Engineer: What surface does this minibinder cover on its target, a PpiC domain-containing protein from an Acidobacteriota bacterium?

Target: MPMRTNRSAAVTAVALGFLLTIARCSSSGSRSGSASGTSSATAATAAPAPPPAPTAEHIKLQHILIAFAGKVPGKNVTRTQDEARALAHQILNRAKKGEDFDSLVRTYTDDRAPGIYGLANSGVTPAPGEFSRDRMVPAFGEVGFSLAPGEIGIAEYDPVKSPYGWHVIKRLE

Starting binder: QINSQAGRYMMKQLLKRLRELGVSLFVVREVRFAMEEGDREELRRVLKINLSPKDFKKIMRDFFGEQ

A model of the two together, with the target as the first chain:
Amino acid sequence: MPMRTNRSAAVTAVALGFLLTIARCSSSGSRSGSASGTSSATAATAAPAPPPAPTAEHIKLQHILIAFAGKVPGKNVTRTQDEARALAHQILNRAKKGEDFDSLVRTYTDDRAPGIYGLANSGVTPAPGEFSRDRMVPAFGEVGFSLAPGEIGIAEYDPVKSPYGWHVIKRLE
Amino acid sequence: QINSQAGRYMMKQLLKRLRELGVSLFVVREVRFAMEEGDREELRRVLKINLSPKDFKKIMRDFFGEQ
Repeated sequence: MPMRTNRSAAVTAVALGFLLTIARCSSSGSRSGSASGTSSATAATAAPAPPPAPTAEHIKLQHILIAFAGKVPGKNVTRTQDEARALAHQILNRAKKGEDFDSLVRTYTDDRAPGIYGLANSGVTPAPGEFSRDRMVPAFGEVGFSLAPGEIGIAEYDPVKSPYGWHVIKRLE
Repeated sequence: QINSQAGRYMMKQLLKRLRELGVSLFVVREVRFAMEEGDREELRRVLKINLSPKDFKKIMRDFFGEQ
């Protein structure tokens, strides 16, 4: 069995912490003898407003990395930071106009094709082969979870939050 | 520290080798974290999952002296 069929880095993720809101439980009823109903008292009818529609627990992203000199181990990227910024935004615009994203990945990425990765959100246990958002490149995860399926965005280079360069990101699922 | 300089050199060589083998940058990032944290068990696990058995064995031999 090839190791690549294990699909990706298994990452130890400690998933904690959906926000819990304590809601009044009891949907009325003259017999508030709650002997067996208390576990349903955490029922989400009094839960906070449904999570904002874009907050998925699991997503699938495809990305194009546009790096610049010195930012990617093992690859001799020669473009400057300014050239990487300009190229990344050119590619973003082309992708948003409907150019085939998989072809753009294969042509431009400084990572690897096809550049498809599953992520589990903060507090969600990663499925096999998924990355935890909490250990991912921060801007990549932030942008990825902000997209609706089919949307395309960009994570801007930042020495801390996106240290390899620009990520042009399409949410697949 | 002097050992940290030698350790950084070895890490750079390992990460370069992984990229030459086609390992994705996100996996390479996880390997870097495991090395920086000194977590040999996590390092071994990430490498084993993301390399062919042949490449895994060669990496462990070349960089960590294993059979």

Analyst: It covers a largely hydrophobic patch bordered by charged residues. The binder's Phe26, on helix 2, sits against target His63, Tyr117, Phe131, Met136, Val137, Phe140 and His167. Binder Arg19 pairs with target Asp111, and binder Glu30 and Glu37 with target Arg135. All structures and binding changes here are a model's predictions, not measurements.

Engineer: What does leucine in place of the binder's Arg29 do?

Analyst: It is predicted to be deleterious. Arginine, on helix 2, hydrogen-bonds to the backbone of target Arg135 and rests against Val137. Leucine cannot make that bond and meets target Tyr164 instead. The binder shifts, also losing its Glu37 salt bridge.

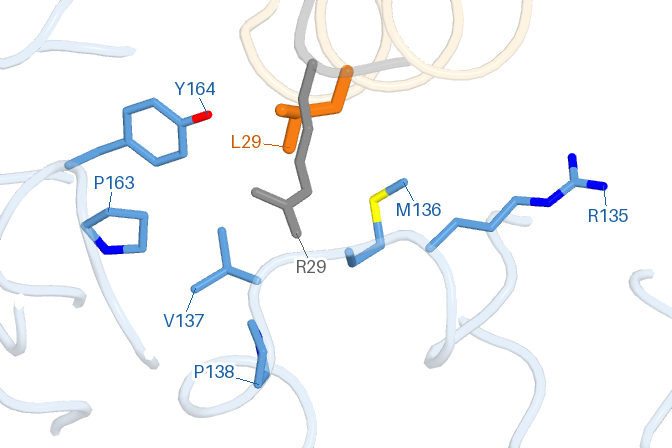
Leucine (orange) in place of Arg29 (gray), with target Arg135, Val137 and Tyr164 in blue. Each close-up shows one of several predicted models, with close polar atoms joined by dashes; the text counts only contacts that most of the models share.

Engineer: And asparagine in place of Leu25?

Analyst: That mutant is far less likely to bind, by the model. Leucine, on helix 2, touches target Val72 and Tyr164 while its backbone bonds to Asp111. With asparagine, no reliable placement emerges, perhaps because a polar amide suits those hydrophobic contacts poorly.

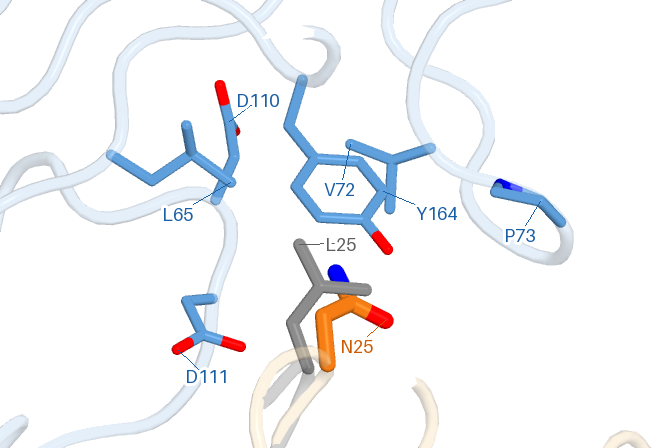
Asparagine in place of Leu25, with target Val72, Asp111 and Tyr164.

Engineer: What about aspartate in place of Leu47, on helix 3?

Analyst: It is predicted to be neutral. Leucine has no stable target contact, and aspartate only grazes target Ala10, Val14, Pro128 and Gly129. The binder moves, bringing its Lys48 against target Gly129 and Phe131 without evident benefit.

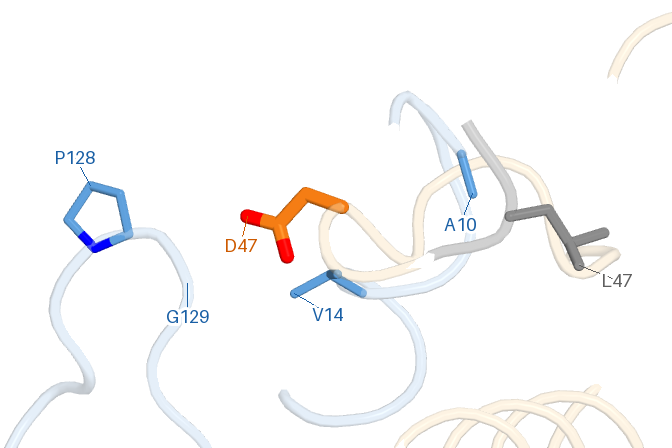
Aspartate in place of Leu47, with the old binder overlaid on the new pose near target Ala10, Val14, Pro128 and Gly129.

Engineer: How does lysine in place of Arg19 fare?

Analyst: The modelled interaction is about unchanged. Lysine keeps this helix 1 position against target Pro73 but loses the salt bridge to Asp111 and the bond to Asp110's backbone. A new hydrogen bond from binder Ser24 to target Asp111 may compensate.

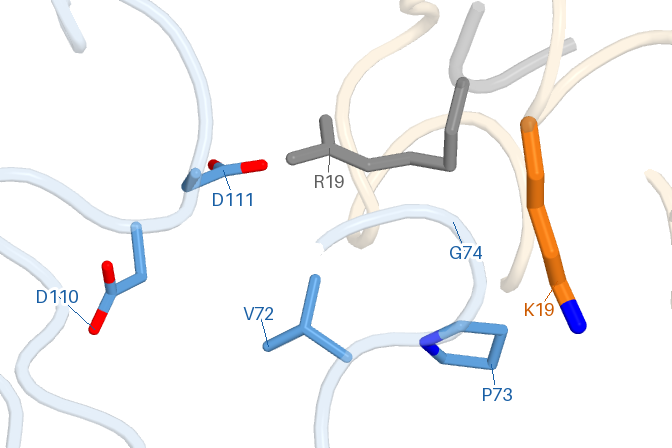
Lysine in place of Arg19, with target Pro73, Asp110 and Asp111.

Engineer: And valine in place of Arg45?

Analyst: It is predicted to destabilize the complex greatly. This helix 3 arginine has no consistent target contact, so contacts don't explain why the mutant lacks a dependable pose. Valine's low helix propensity is one possible cause.

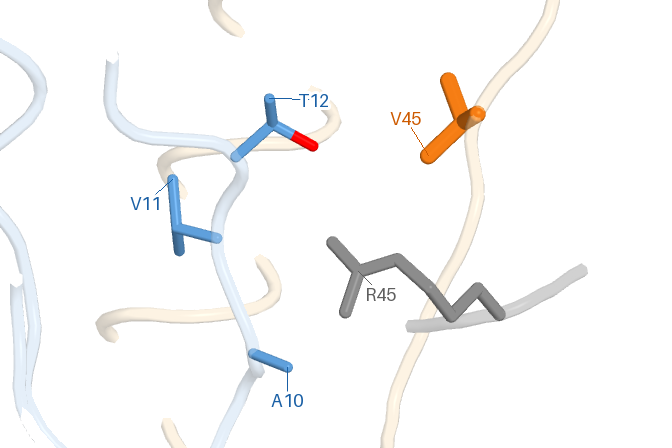
Valine in place of Arg45, overlaid on the earlier pose near target Ala10, Val11 and Thr12.

Engineer: What happens with alanine in place of Arg29?

Analyst: It is a far poorer predicted binder, with no trustworthy placement. A methyl group presumably cannot replace arginine's reach to the target's Arg135 backbone and Val137.

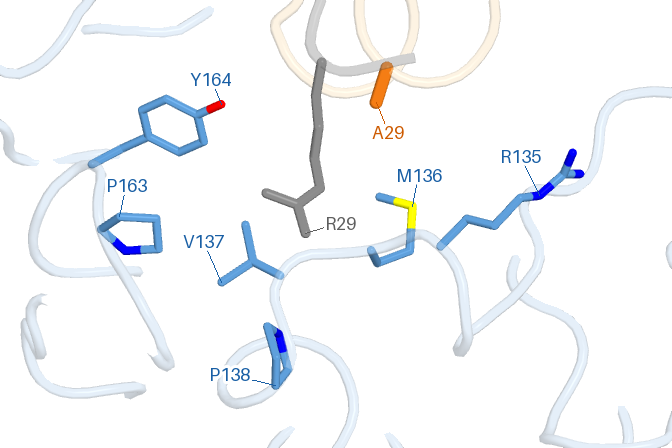
Alanine in place of Arg29, with target Arg135, Met136 and Val137.

Engineer: And leucine in place of Asn50?

Analyst: The modelled interaction gets weaker. Asparagine, on helix 3, has no lasting target contact, whereas leucine reaches target Phe131. The binder shifts and, despite other new contacts, loses the bond from its Leu25 backbone to target Asp111, which may outweigh the gains. The starting design remains the running best.

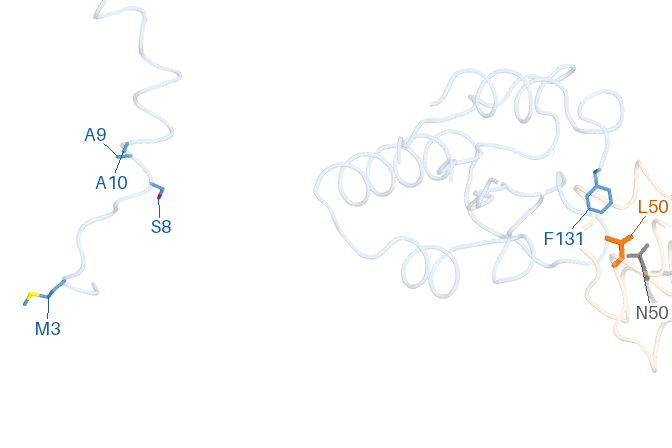
Leucine in place of Asn50, with target Ser8 and Phe131.

Engineer: What about isoleucine in place of Leu25?

Analyst: It is predicted to be beneficial, and this mutant becomes the running best. Isoleucine keeps the backbone bond to target Asp111 and the contact with Tyr164, but leans on Asp111 instead of Val72. Branching nearer the backbone may fit this spot better.

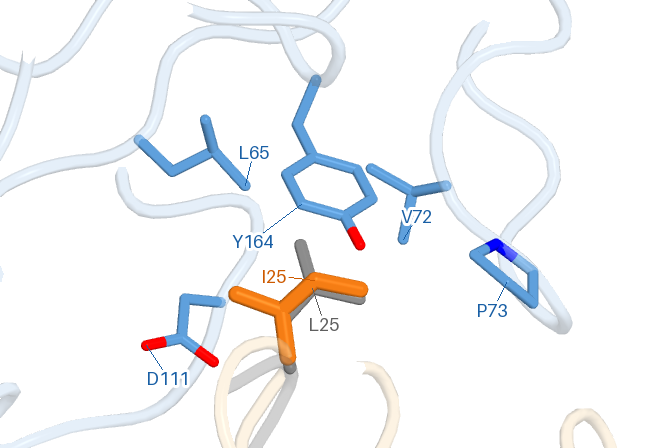
Isoleucine in place of Leu25, with target Val72, Asp111 and Tyr164.

Engineer: On that design, what does tyrosine in place of Ile25 do?

Analyst: The mutant is less likely to bind, by the model. Tyrosine keeps isoleucine's contacts, reaches target Val72 and hydrogen-bonds to Pro73's backbone. However, binder Arg19 loses its polar links to target Asp110 and Asp111, suggesting that the ring fits at its neighbours' expense.

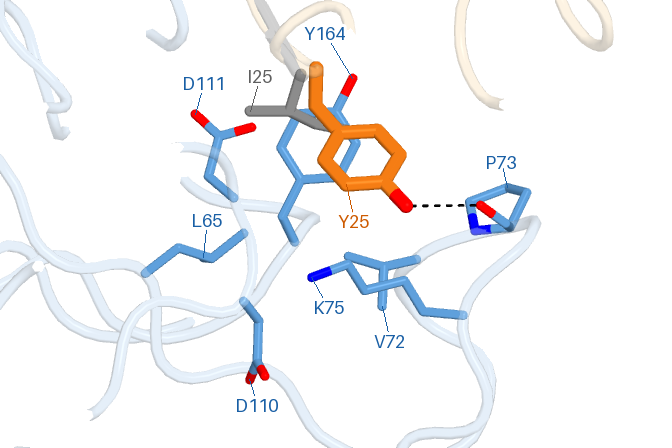
Tyrosine in place of Ile25, with target Val72, Pro73, Asp111 and Tyr164.

Engineer: And proline in place of Phe26?

Analyst: It is predicted to be neutral, so phenylalanine stays. In a shifted pose, proline retains target Tyr117, Phe131 and Met136 but gives up His63, Val137, Phe140 and His167. Proline is often tolerated near a helix's start, though the contacts don't explain why those losses cost so little.

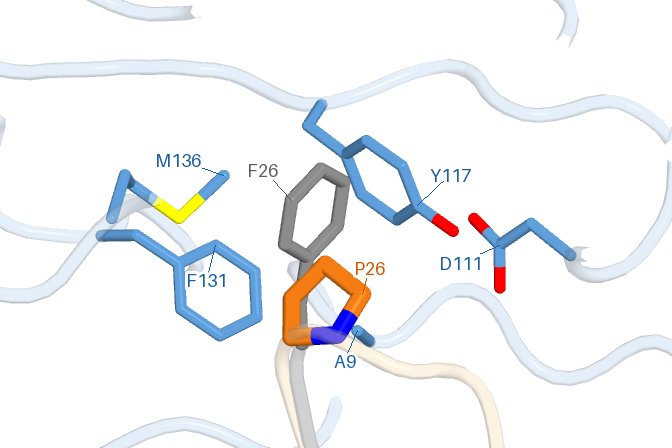
Proline in place of Phe26, with the old binder overlaid on the new pose beside target Tyr117, Phe131 and Met136.

Engineer: How about aspartate in place of Ile25?

Analyst: The modelled interaction gets much weaker, and the binder's placement becomes uncertain. Isoleucine lies against target Asp111 and Tyr164, so aspartate probably sacrifices hydrophobic contact while bringing like charges together.

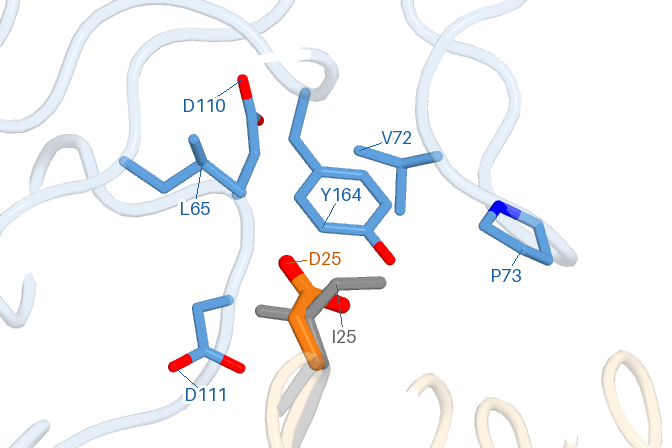
Aspartate in place of Ile25, overlaid on the earlier pose beside target Asp111 and Tyr164.

Engineer: And tryptophan in place of Ser24?

Analyst: That mutation is predicted to be strongly deleterious. Both side chains touch target Arg112 and Tyr117 from the loop before helix 2, but the pose changes. The unchanged partners don't explain the loss; tryptophan's bulk may push the binder out of position.

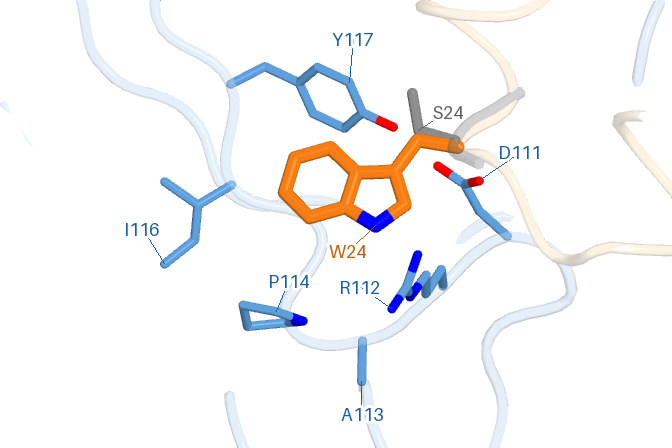
Tryptophan in place of Ser24, with target Arg112 and Tyr117.

Engineer: What does alanine in place of Val27 do?

Analyst: It is predicted to stabilize the complex, and it joins Ile25 in the running best. Valine, on helix 2, presses against target Phe131, which alanine only brushes. The smaller residue may ease crowding, and alanine also favors helices.

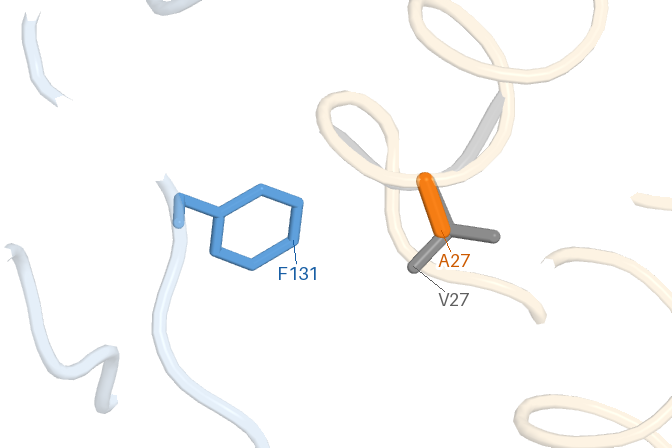
Alanine in place of Val27, with the old binder overlaid on the new pose beside target Phe131.

Engineer: And isoleucine in place of Ala27?

Analyst: It is a poorer predicted binder. Contact with target Phe131 returns, while binder Arg19 stops resting on target Asp111 and meets Val72. Like valine, isoleucine is beta-branched, which fits either crowding or a less stable helix.

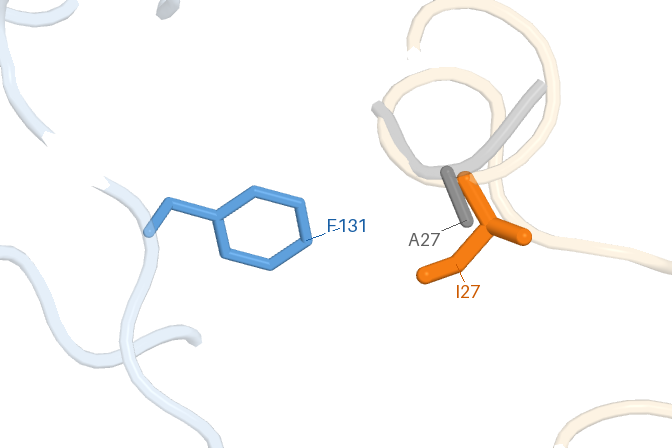
Isoleucine in place of Ala27, with target Phe131.

Engineer: With Ala27 present, what about leucine in place of Ile25?

Analyst: The modelled interaction gets weaker. Leucine adds target Val72 and Pro73 to isoleucine's partners, but the binder moves and its Lys16 leaves target Gly74. Shape seems to matter more here than added contact.

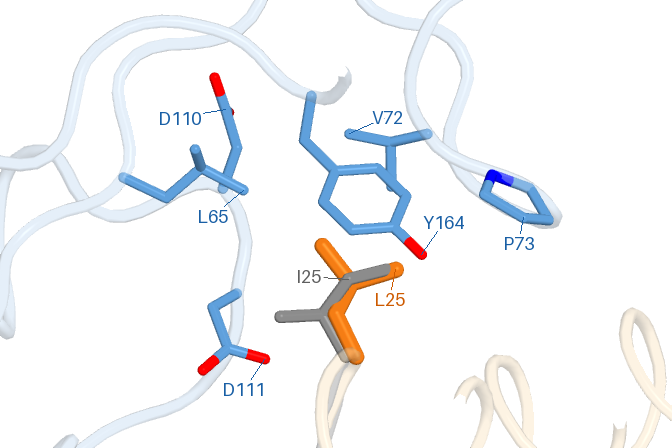
Leucine in place of Ile25, with target Val72, Pro73, Asp111 and Tyr164.

Engineer: How does leucine in place of Arg29 fare on this running best?

Analyst: It is predicted to destabilize the complex severely. Arginine here bonds to the backbones of target Arg135 and Met136 and touches Val137; leucine merely rests on Met136. The pose shifts and helix 1 loses contacts, suggesting that arginine anchors the binder's orientation.

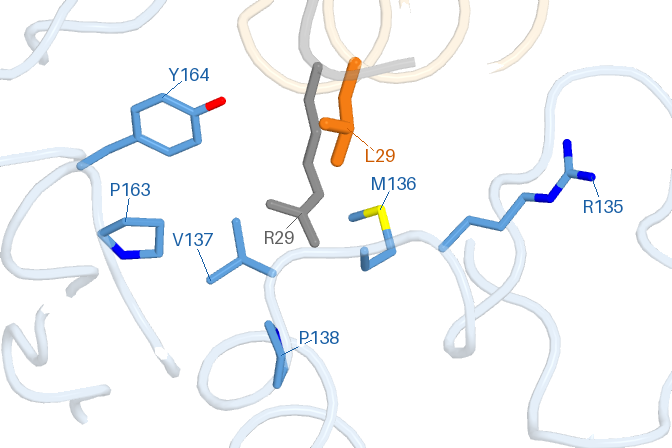
Leucine in place of Arg29, with target Arg135, Met136 and Val137.

Engineer: And arginine in place of Ile25?

Analyst: By the model, it is far less likely to bind, and no convincing pose appears. Although target Asp111 offers an opposite charge, a long, charged side chain probably cannot reproduce isoleucine's compact fit against it and Tyr164.

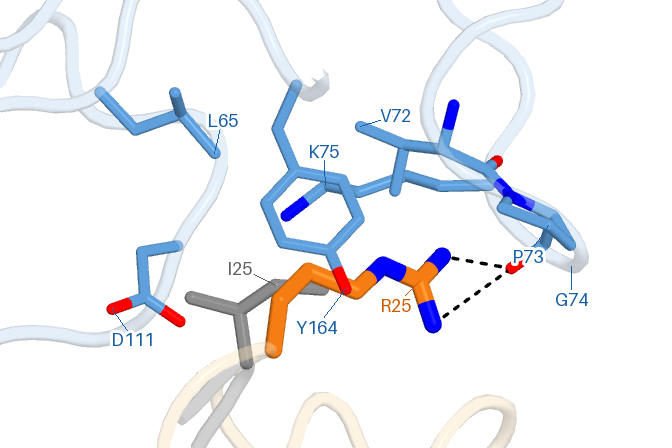
Arginine in place of Ile25, with target Val72, Asp111 and Tyr164.

Engineer: What about aspartate in place of Glu37?

Analyst: It is predicted to be neutral, so glutamate stays. From helix 2, glutamate touches target Arg4 and forms a salt bridge with Arg135, while the shorter aspartate holds neither. That bridge may be dispensable because binder Glu30 also pairs with target Arg135.

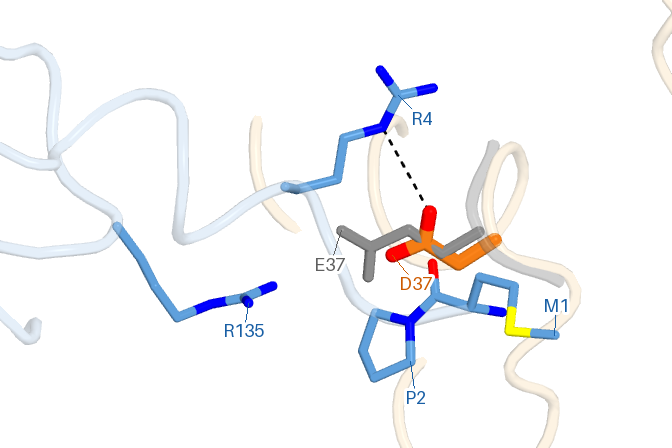
Aspartate in place of Glu37, with target Arg4 and Arg135.

Engineer: Which design is best overall?

Analyst: The one with isoleucine in place of Leu25 and alanine in place of Val27. It is a far better predicted binder than the start, with a confidently modelled interface.

Final binder: QINSQAGRYMMKQLLKRLRELGVSIFAVREVRFAMEEGDREELRRVLKINLSPKDFKKIMRDFFGEQ

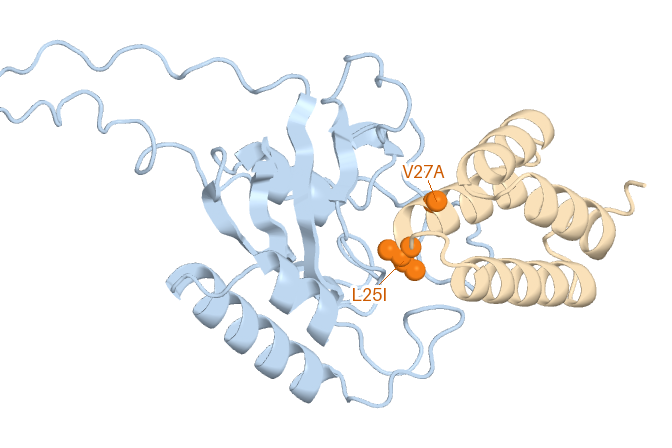
The whole final complex, with the target pale blue, the binder pale orange, and binder Ile25 and Ala27 as orange spheres.

Engineer: So what does this target want from a binder?

Analyst: The predictions favor an interface built around helix 2. At binder position 25 they prefer isoleucine against target Asp111 and Tyr164, with leucine and tyrosine behind it. At 29 they favor arginine, which can hydrogen-bond to the backbone of target Arg135 and Met136. Small residues fare best among those tried at 27 and 24: alanine beside target Phe131, and serine beside target Arg112 and Tyr117.

Binder Phe26 covers the hydrophobic patch, though proline does about as well. Binder Arg19, Glu30 and Glu37 supply salt bridges around it; lysine at 19 and aspartate at 37 are each tolerated, and Glu30 is untested.

The predictions disfavor asparagine or charged residues at 25, leucine or alanine at 29, tryptophan at 24 and beta-branched residues at 27. On helix 3, they favor keeping Arg45 over valine and Asn50 over leucine, even though neither original residue steadily touches the target.